The target is a response regulatory domain-containing protein from Spirochaetota, possibly just one domain of it.

Target sequence: MTKSYLYRKILIIEDDEIFLKPLVKFLTTNQFQVNIANNALTGIDLQDNIKFDIIITDLRMEGMSGAEAITKISAKYPDSKIIVVSGFVKEDEEFKQIKNNTQVCAVYEKPVDFNELLDKIKESL

Starting minibinder: MKKEDLVPSPELKKVAKEFLEIMSSGKNYSAPARLKDGEEVRAFLVFAKKSGKVWVLIEDEDGDEDLFELTEEEFAKLVNQ

A model of the two together, with the target as the first chain:
Amino acid sequence: MTKSYLYRKILIIEDDEIFLKPLVKFLTTNQFQVNIANNALTGIDLQDNIKFDIIITDLRMEGMSGAEAITKISAKYPDSKIIVVSGFVKEDEEFKQIKNNTQVCAVYEKPVDFNELLDKIKESL
Amino acid sequence: MKKEDLVPSPELKKVAKEFLEIMSSGKNYSAPARLKDGEEVRAFLVFAKKSGKVWVLIEDEDGDEDLFELTEEEFAKLVNQ
């Protein structure tokens, strides 16, 4: 695949800066444009103003949950692609809310291999 | 910078030991460290246990970042020097 990923826009909705910094560096080194929201409401506001190709979000955050954010974003932006990266997936009630959402392209449990994540991003574009 | 320039702190060694022993932590870690020239840095660690990989971001005082993909063995050697 020789697609250019310049100008492809990724939103990361994540409140864990320790996870964020390496992930952002990895994605920008791979020539994506990355925006960060550290809570769901900020992420939704960014999506309203910038149309992101990929949204990477956690399920568990303070305030609005990732599952609620996914529901709102997918309802309003049916062309968006969502990748979930979370510490708890199968036993999580929030996972149950989103498991059948067709805009959720993948669900990864932390810790995630950045190369696997990159491969999925490329497949979804 | 080079990954060999990193001098692990006691805190970084403790985090590395937890990772290597617990095997299933869902936590990501950061810890202070130094470069061989004495510059203070911070290491950010993402552990991909299923693939046997550790992603290490080193952020220096100027905010410059270098990201390294390491095997578990390479990481263990790095932090146990």

All structures and binding outcomes here come from computation, with nothing measured.

Step 1. Upon A48L and E65Q, the complex is predicted to form less readily. On the binder's second strand, Leu48 rests against target Asp113 as alanine did. On the fourth, Gln65 still leans on target Lys25 and adds a backbone hydrogen bond to it. However, binder loop residue Ser51 loses its hydrogen bond and packing with Asp113, perhaps because the larger leucine crowds it.

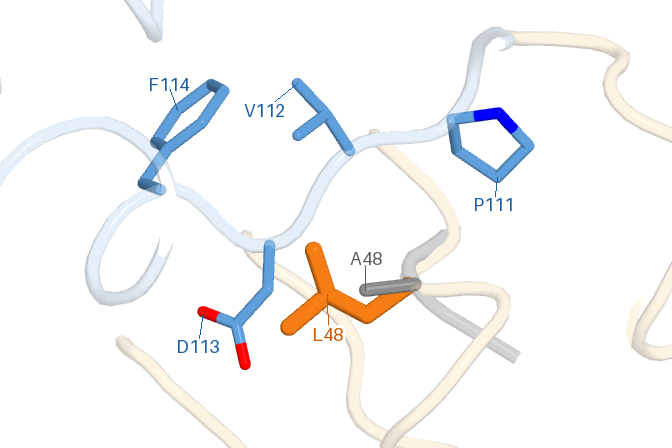
A48L near target Val112, Asp113 and Phe114, with the old side chain in gray, the new one in orange and target residues in blue. Dashes in these pictures mark polar contacts in a single prediction; the description keeps to bonds found in a majority of the models.

Step 2. The binder bearing F47L and L67W is predicted to engage the target far less tightly than the running best, still the starting design. Binder Phe47 only grazed target Pro111, whereas Leu67, on the fourth strand, sat against target Pro22, Lys25 and Phe26. Tryptophan may be too bulky there, but the model cannot place this variant reliably.

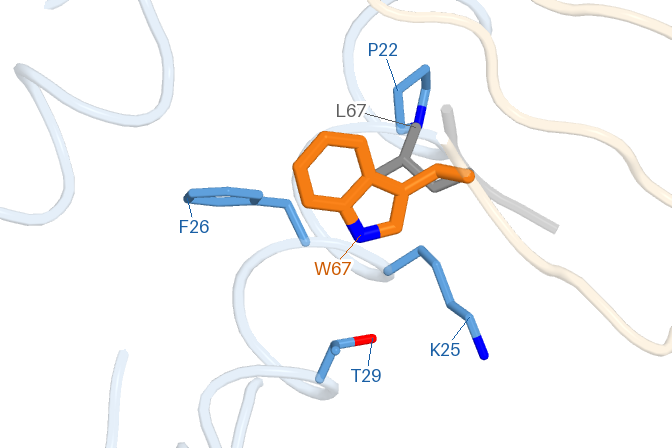
L67W with target Pro22, Lys25, Phe26 and Thr29.

Step 3. The variant with G26L and V46L is computed to be affinity-lowering. Binder Leu26, on the first strand, merely brushes target Phe88, and Leu46, on the second, meets the same target residues as valine did: Phe19, Pro22 and Phe114. Binder Asn28 even gains a hydrogen bond to target Asp16, and binder Glu65 a salt bridge to target Lys21, so the contacts do not explain the decline.

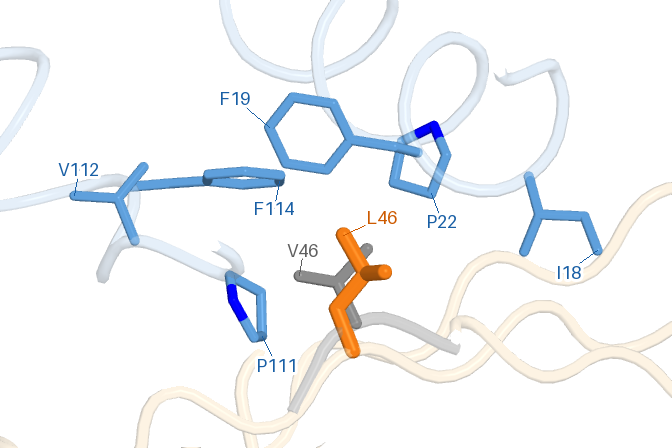
V46L with target Phe19, Pro22, Phe114 and their neighbours.

Step 4. Under E65Y and L67M, predicted affinity moves sharply downward, and no dependable binding arrangement emerges. Both mutations alter binder residues that lay against target Lys25. Flexible methionine may fit beside target Pro22 and Phe26 less well than branched leucine, or tyrosine may be too large at position 65.

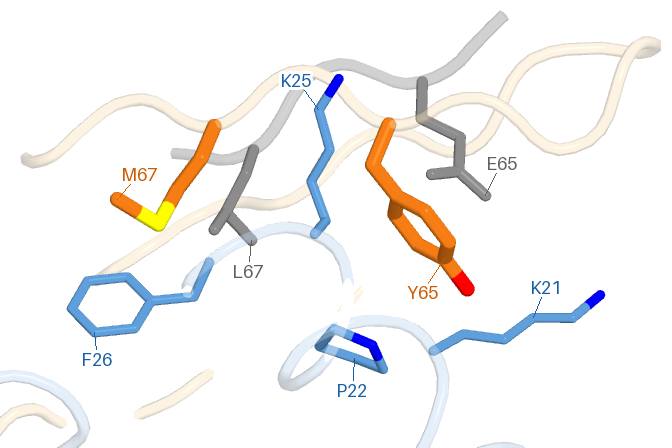
E65Y and L67M with target Lys21, Pro22, Lys25 and Phe26.

Step 5. Upon F44R and L67E, the modelled complex forms far less readily, and its geometry is uncertain. Binder Phe44, on the second strand, covered target Ile18, Lys21 and Pro22, while Leu67 covered the adjoining stretch of the same helix. Two greasy side chains become charged, and burying charge against this largely nonpolar surface is probably costly.

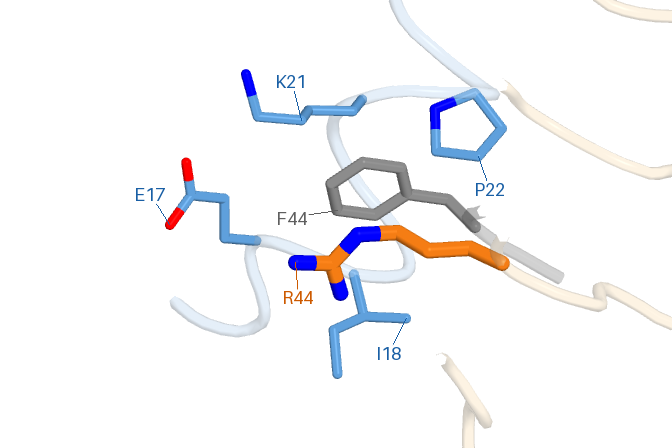
F44R, laid onto the earlier design's pose, with target Glu17, Ile18, Lys21 and Pro22.

Step 6. The binder bearing F44S and A48L is expected to engage the target much less tightly than the running best, and it finds no convincing placement. Serine is presumably too small and polar to replace a ring over target Ile18 and Pro22. A48L, beside target Asp113, also featured in the milder decline of step 1 and may contribute.

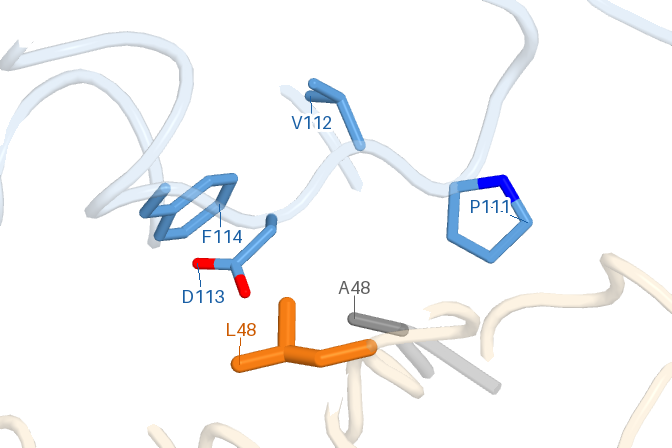
A48L with target Pro111, Val112, Asp113 and Phe114.

Step 7. The variant with W55N and L67E is predicted to be strongly affinity-lowering, with no trustworthy model of the complex. Binder Trp55, on the third strand, spanned target Phe26, Phe114 and Asn115, and Leu67 also touched Phe26. Making both polar likely leaves the target's two aromatic rings without a hydrophobic partner.

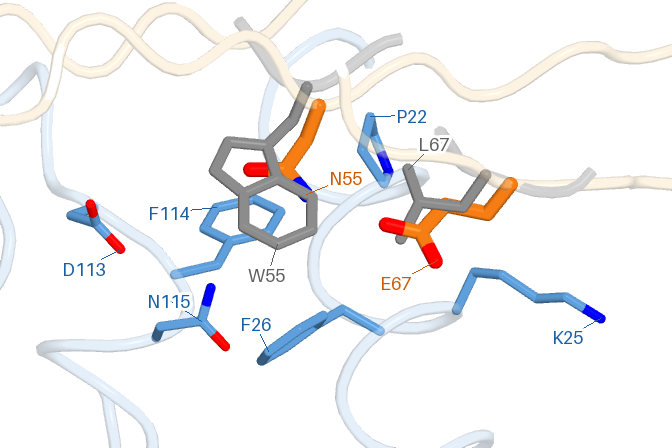
W55N and L67E with target Pro22, Lys25, Phe26, Phe114 and Asn115.

Step 8. Under N28M and F44Y, predicted affinity moves upward. On the binder's first strand, Asn28 touched target Ile18 and Phe19. Met28 keeps Phe19 and trades Ile18 for Lys110 and Pro111 in a target loop, while binder Val46 lets go of Phe19. Tyr44 preserves the ring's contacts with target Ile18, Lys21 and Pro22. Methionine's reach toward the loop may help, though the gain belongs to the pair. Both mutations enter the running best.

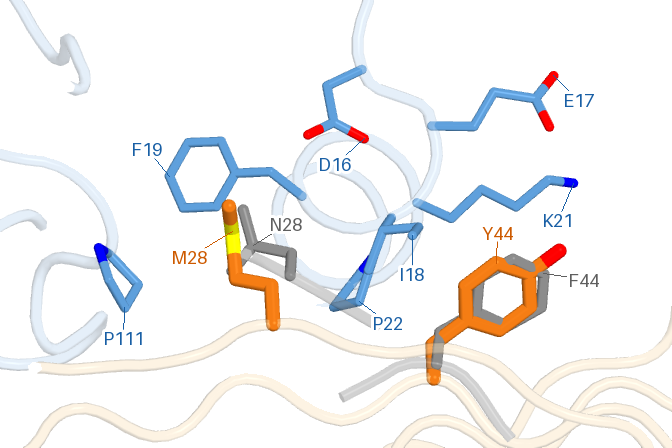
F44Y and N28M with target Ile18, Phe19, Lys21, Pro22, Pro111 and their neighbours.

Step 9. Upon S30L and W55M, the complex is computed to form less readily. Binder Leu30 meets target Ile18 as serine did. Met55 keeps target Phe26 and Phe114 but, lacking tryptophan's breadth, misses Asn115. Elsewhere, binder Tyr44 picks up target Glu17, binder Ser51 stops packing against target Asp113, and binder Arg42 approaches the similarly charged target Lys21. Reduced coverage and repulsion could both matter.

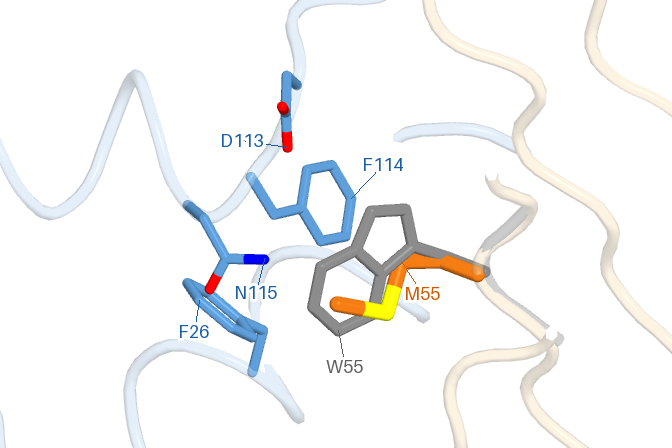
W55M with target Phe26, Asp113, Phe114 and Asn115.

Step 10. The binder bearing K53R and E65G is predicted to engage the target about as tightly as the running best, so neither mutation is kept. On the binder's third strand, Arg53 settles against target Asp113, which lysine scarcely reached. Gly65 gives up packing on target Lys25 but retains the backbone hydrogen bond that Glu65 makes in the running best. The glutamate side chain looks dispensable, unless arginine compensates for it.

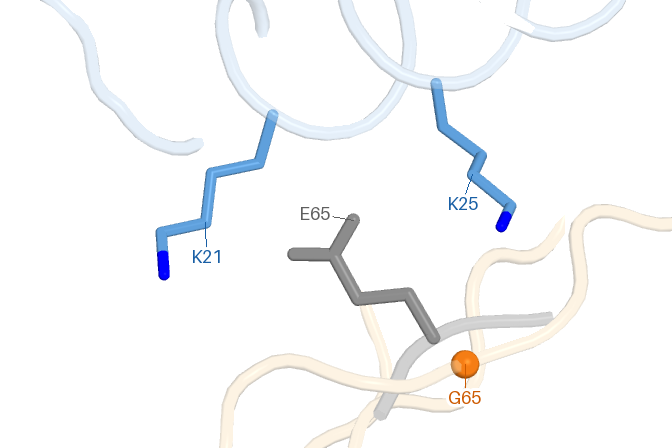
E65G with target Lys21 and Lys25.

Step 11. The variant with Y44D and L67W is modelled as strongly affinity-lowering, and where it would sit is unclear. Aspartate puts a short, charged group where the binder's ring covered target Ile18, Lys21 and Pro22. Tryptophan, as in step 2, may overfill leucine's place by target Phe26.

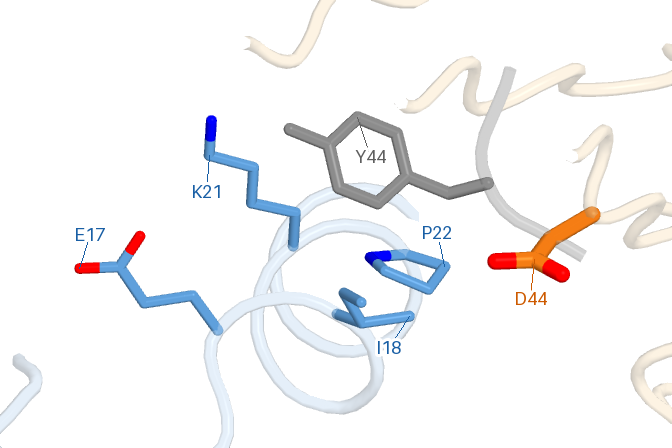
Y44D with target Glu17, Ile18, Lys21 and Pro22.

Step 12. Under Y44M and L67V, computed affinity drops steeply, again without a reliable bound structure. Both binder positions stay hydrophobic, so greasiness alone seems insufficient. Methionine offers no flat ring to target Ile18 and Pro22, and valine may be too short to span target Pro22, Lys25 and Phe26.

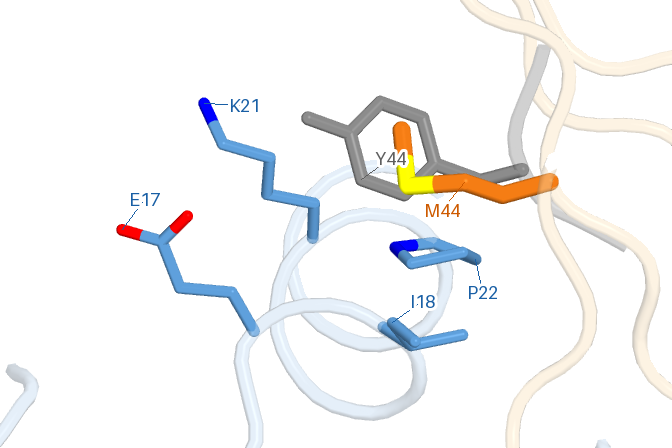
Y44M, laid onto the earlier design's pose, with target Glu17, Ile18, Lys21 and Pro22.

Step 13. Upon Y44F and E65Q, the complex is expected to form less readily. Binder Phe44 touches the same target residues as tyrosine, Gln65 keeps both interactions with target Lys25, and binder Glu59 gains packing on target Lys21. These contacts offer no explanation. The missing hydroxyl could matter, but so could E65Q, which also appeared in step 1.

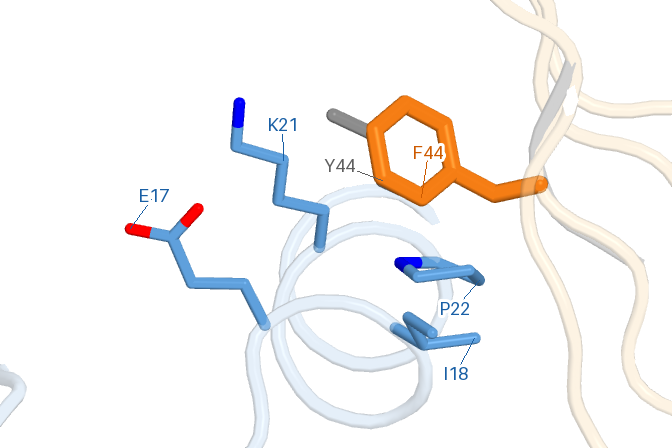
Y44F with target Glu17, Ile18, Lys21 and Pro22.

Step 14. The binder bearing Y29D and E65S is predicted to engage the target more tightly than the running best. Binder Asp29, like the tyrosine before it, hardly reaches target Ile18. Ser65 sheds its packing on target Lys25 but keeps the backbone hydrogen bond. Meanwhile, binder Tyr44 gains a hydrogen bond to target Lys21, and binder Glu59 now packs against that lysine. The benefit may therefore be indirect, through a better-held Lys21. Both mutations are carried forward.

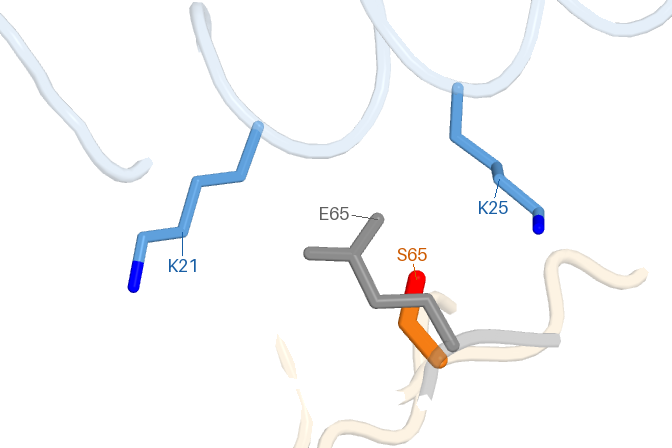
E65S with target Lys21 and Lys25.

Step 15. The variant with P8L and F47L is predicted to be affinity-lowering. Binder position 8 lies in a loop with no lasting target contact, and position 47 only skims target Pro111, before and after. The interface does not account for the loss; the proline or the ring may instead support the binder's own fold.

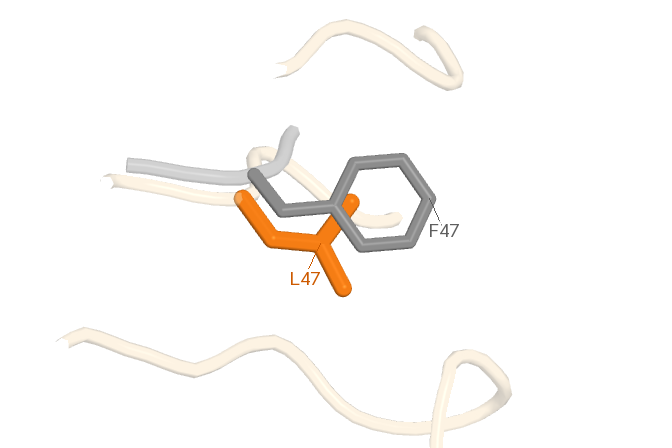
F47L, with no target residue close enough to be drawn.

Step 16. Under M28D and S30I, predicted affinity holds about level. Binder Asp28 touches target Ile18 and Phe19 but abandons Lys110 and Pro111, and sits near the negative charge of target Asp16. Ile30 packs against Ile18, which serine by now only grazed, and binder Val46 regains Phe19. Binder Trp55 exchanges target Phe26 and Asn115 for Asp113, while binder Arg42 nears the positive target Lys21. Gains and losses appear to cancel, and the running best stands.

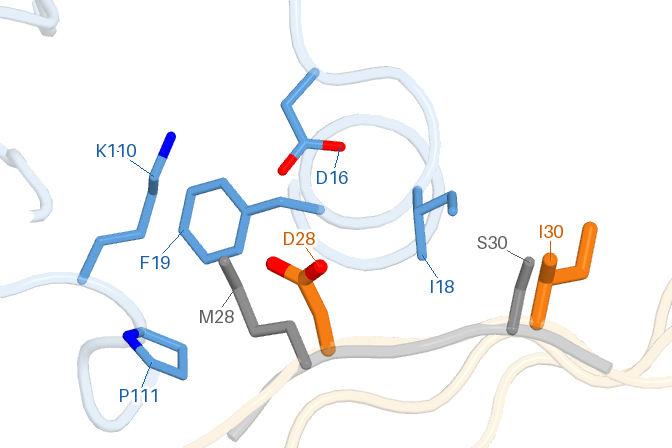
M28D and S30I with target Asp16, Ile18, Phe19, Lys110 and Pro111.

Step 17. Upon D29W and D66L, the complex is predicted to form far less readily, and its structure is in doubt. Binder Asp29 and Asp66 had only glancing contact with target Ile18 and Lys25, respectively, which cannot explain so large a loss. Hydrophobic replacements might disturb the binder's strands or favor competing placements.

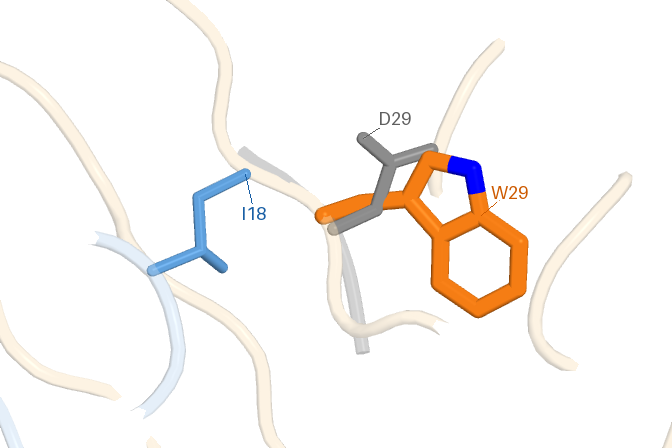
D29W with target Ile18.

The best design overall is that of step 14, carrying N28M, Y29D, F44Y and E65S. It is predicted to bind far better than the starting design, with a confidently modelled interface.

Final sequence: MKKEDLVPSPELKKVAKEFLEIMSSGKMDSAPARLKDGEEVRAYLVFAKKSGKVWVLIEDEDGDSDLFELTEEEFAKLVNQ

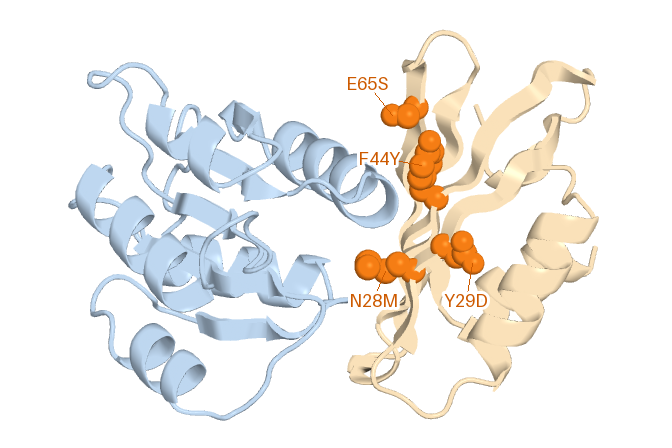
The whole final complex, with the target in pale blue, the binder in pale orange and side chains that differ from the start as orange spheres.

The predictions favor a binder that lays hydrophobic strands across the target helix from Ile18 to Phe26 and the adjacent Phe114. Binder position 44 does best with an aromatic ring over Ile18, Lys21 and Pro22, preferably tyrosine, which can also hydrogen-bond to Lys21. Position 67 favors leucine against Pro22, Lys25 and Phe26, and position 55 favors tryptophan across Phe26, Phe114 and Asn115. Binder Val46 and Leu57 fill in around target Pro22. Binder Met28 reaches target Phe19, Lys110 and Pro111, although aspartate there is tolerated alongside Ile30.

Polar contacts border this core in the model: binder Glu59 forms a salt bridge with target Lys21, while binder Ser51 and Glu69 hydrogen-bond to target Asp113 and Asn115, respectively. Binder position 65 holds target Lys25 through a backbone hydrogen bond, so a small residue suffices.

The predictions disfavor losing the ring at binder position 44, replacing Leu67 or Trp55, enlarging positions 46 and 48, and putting bulky hydrophobic residues at 29 and 66. Because every mutation comes paired with another, these preferences are inferences, firmest at positions 44 and 67, where several different replacements point the same way.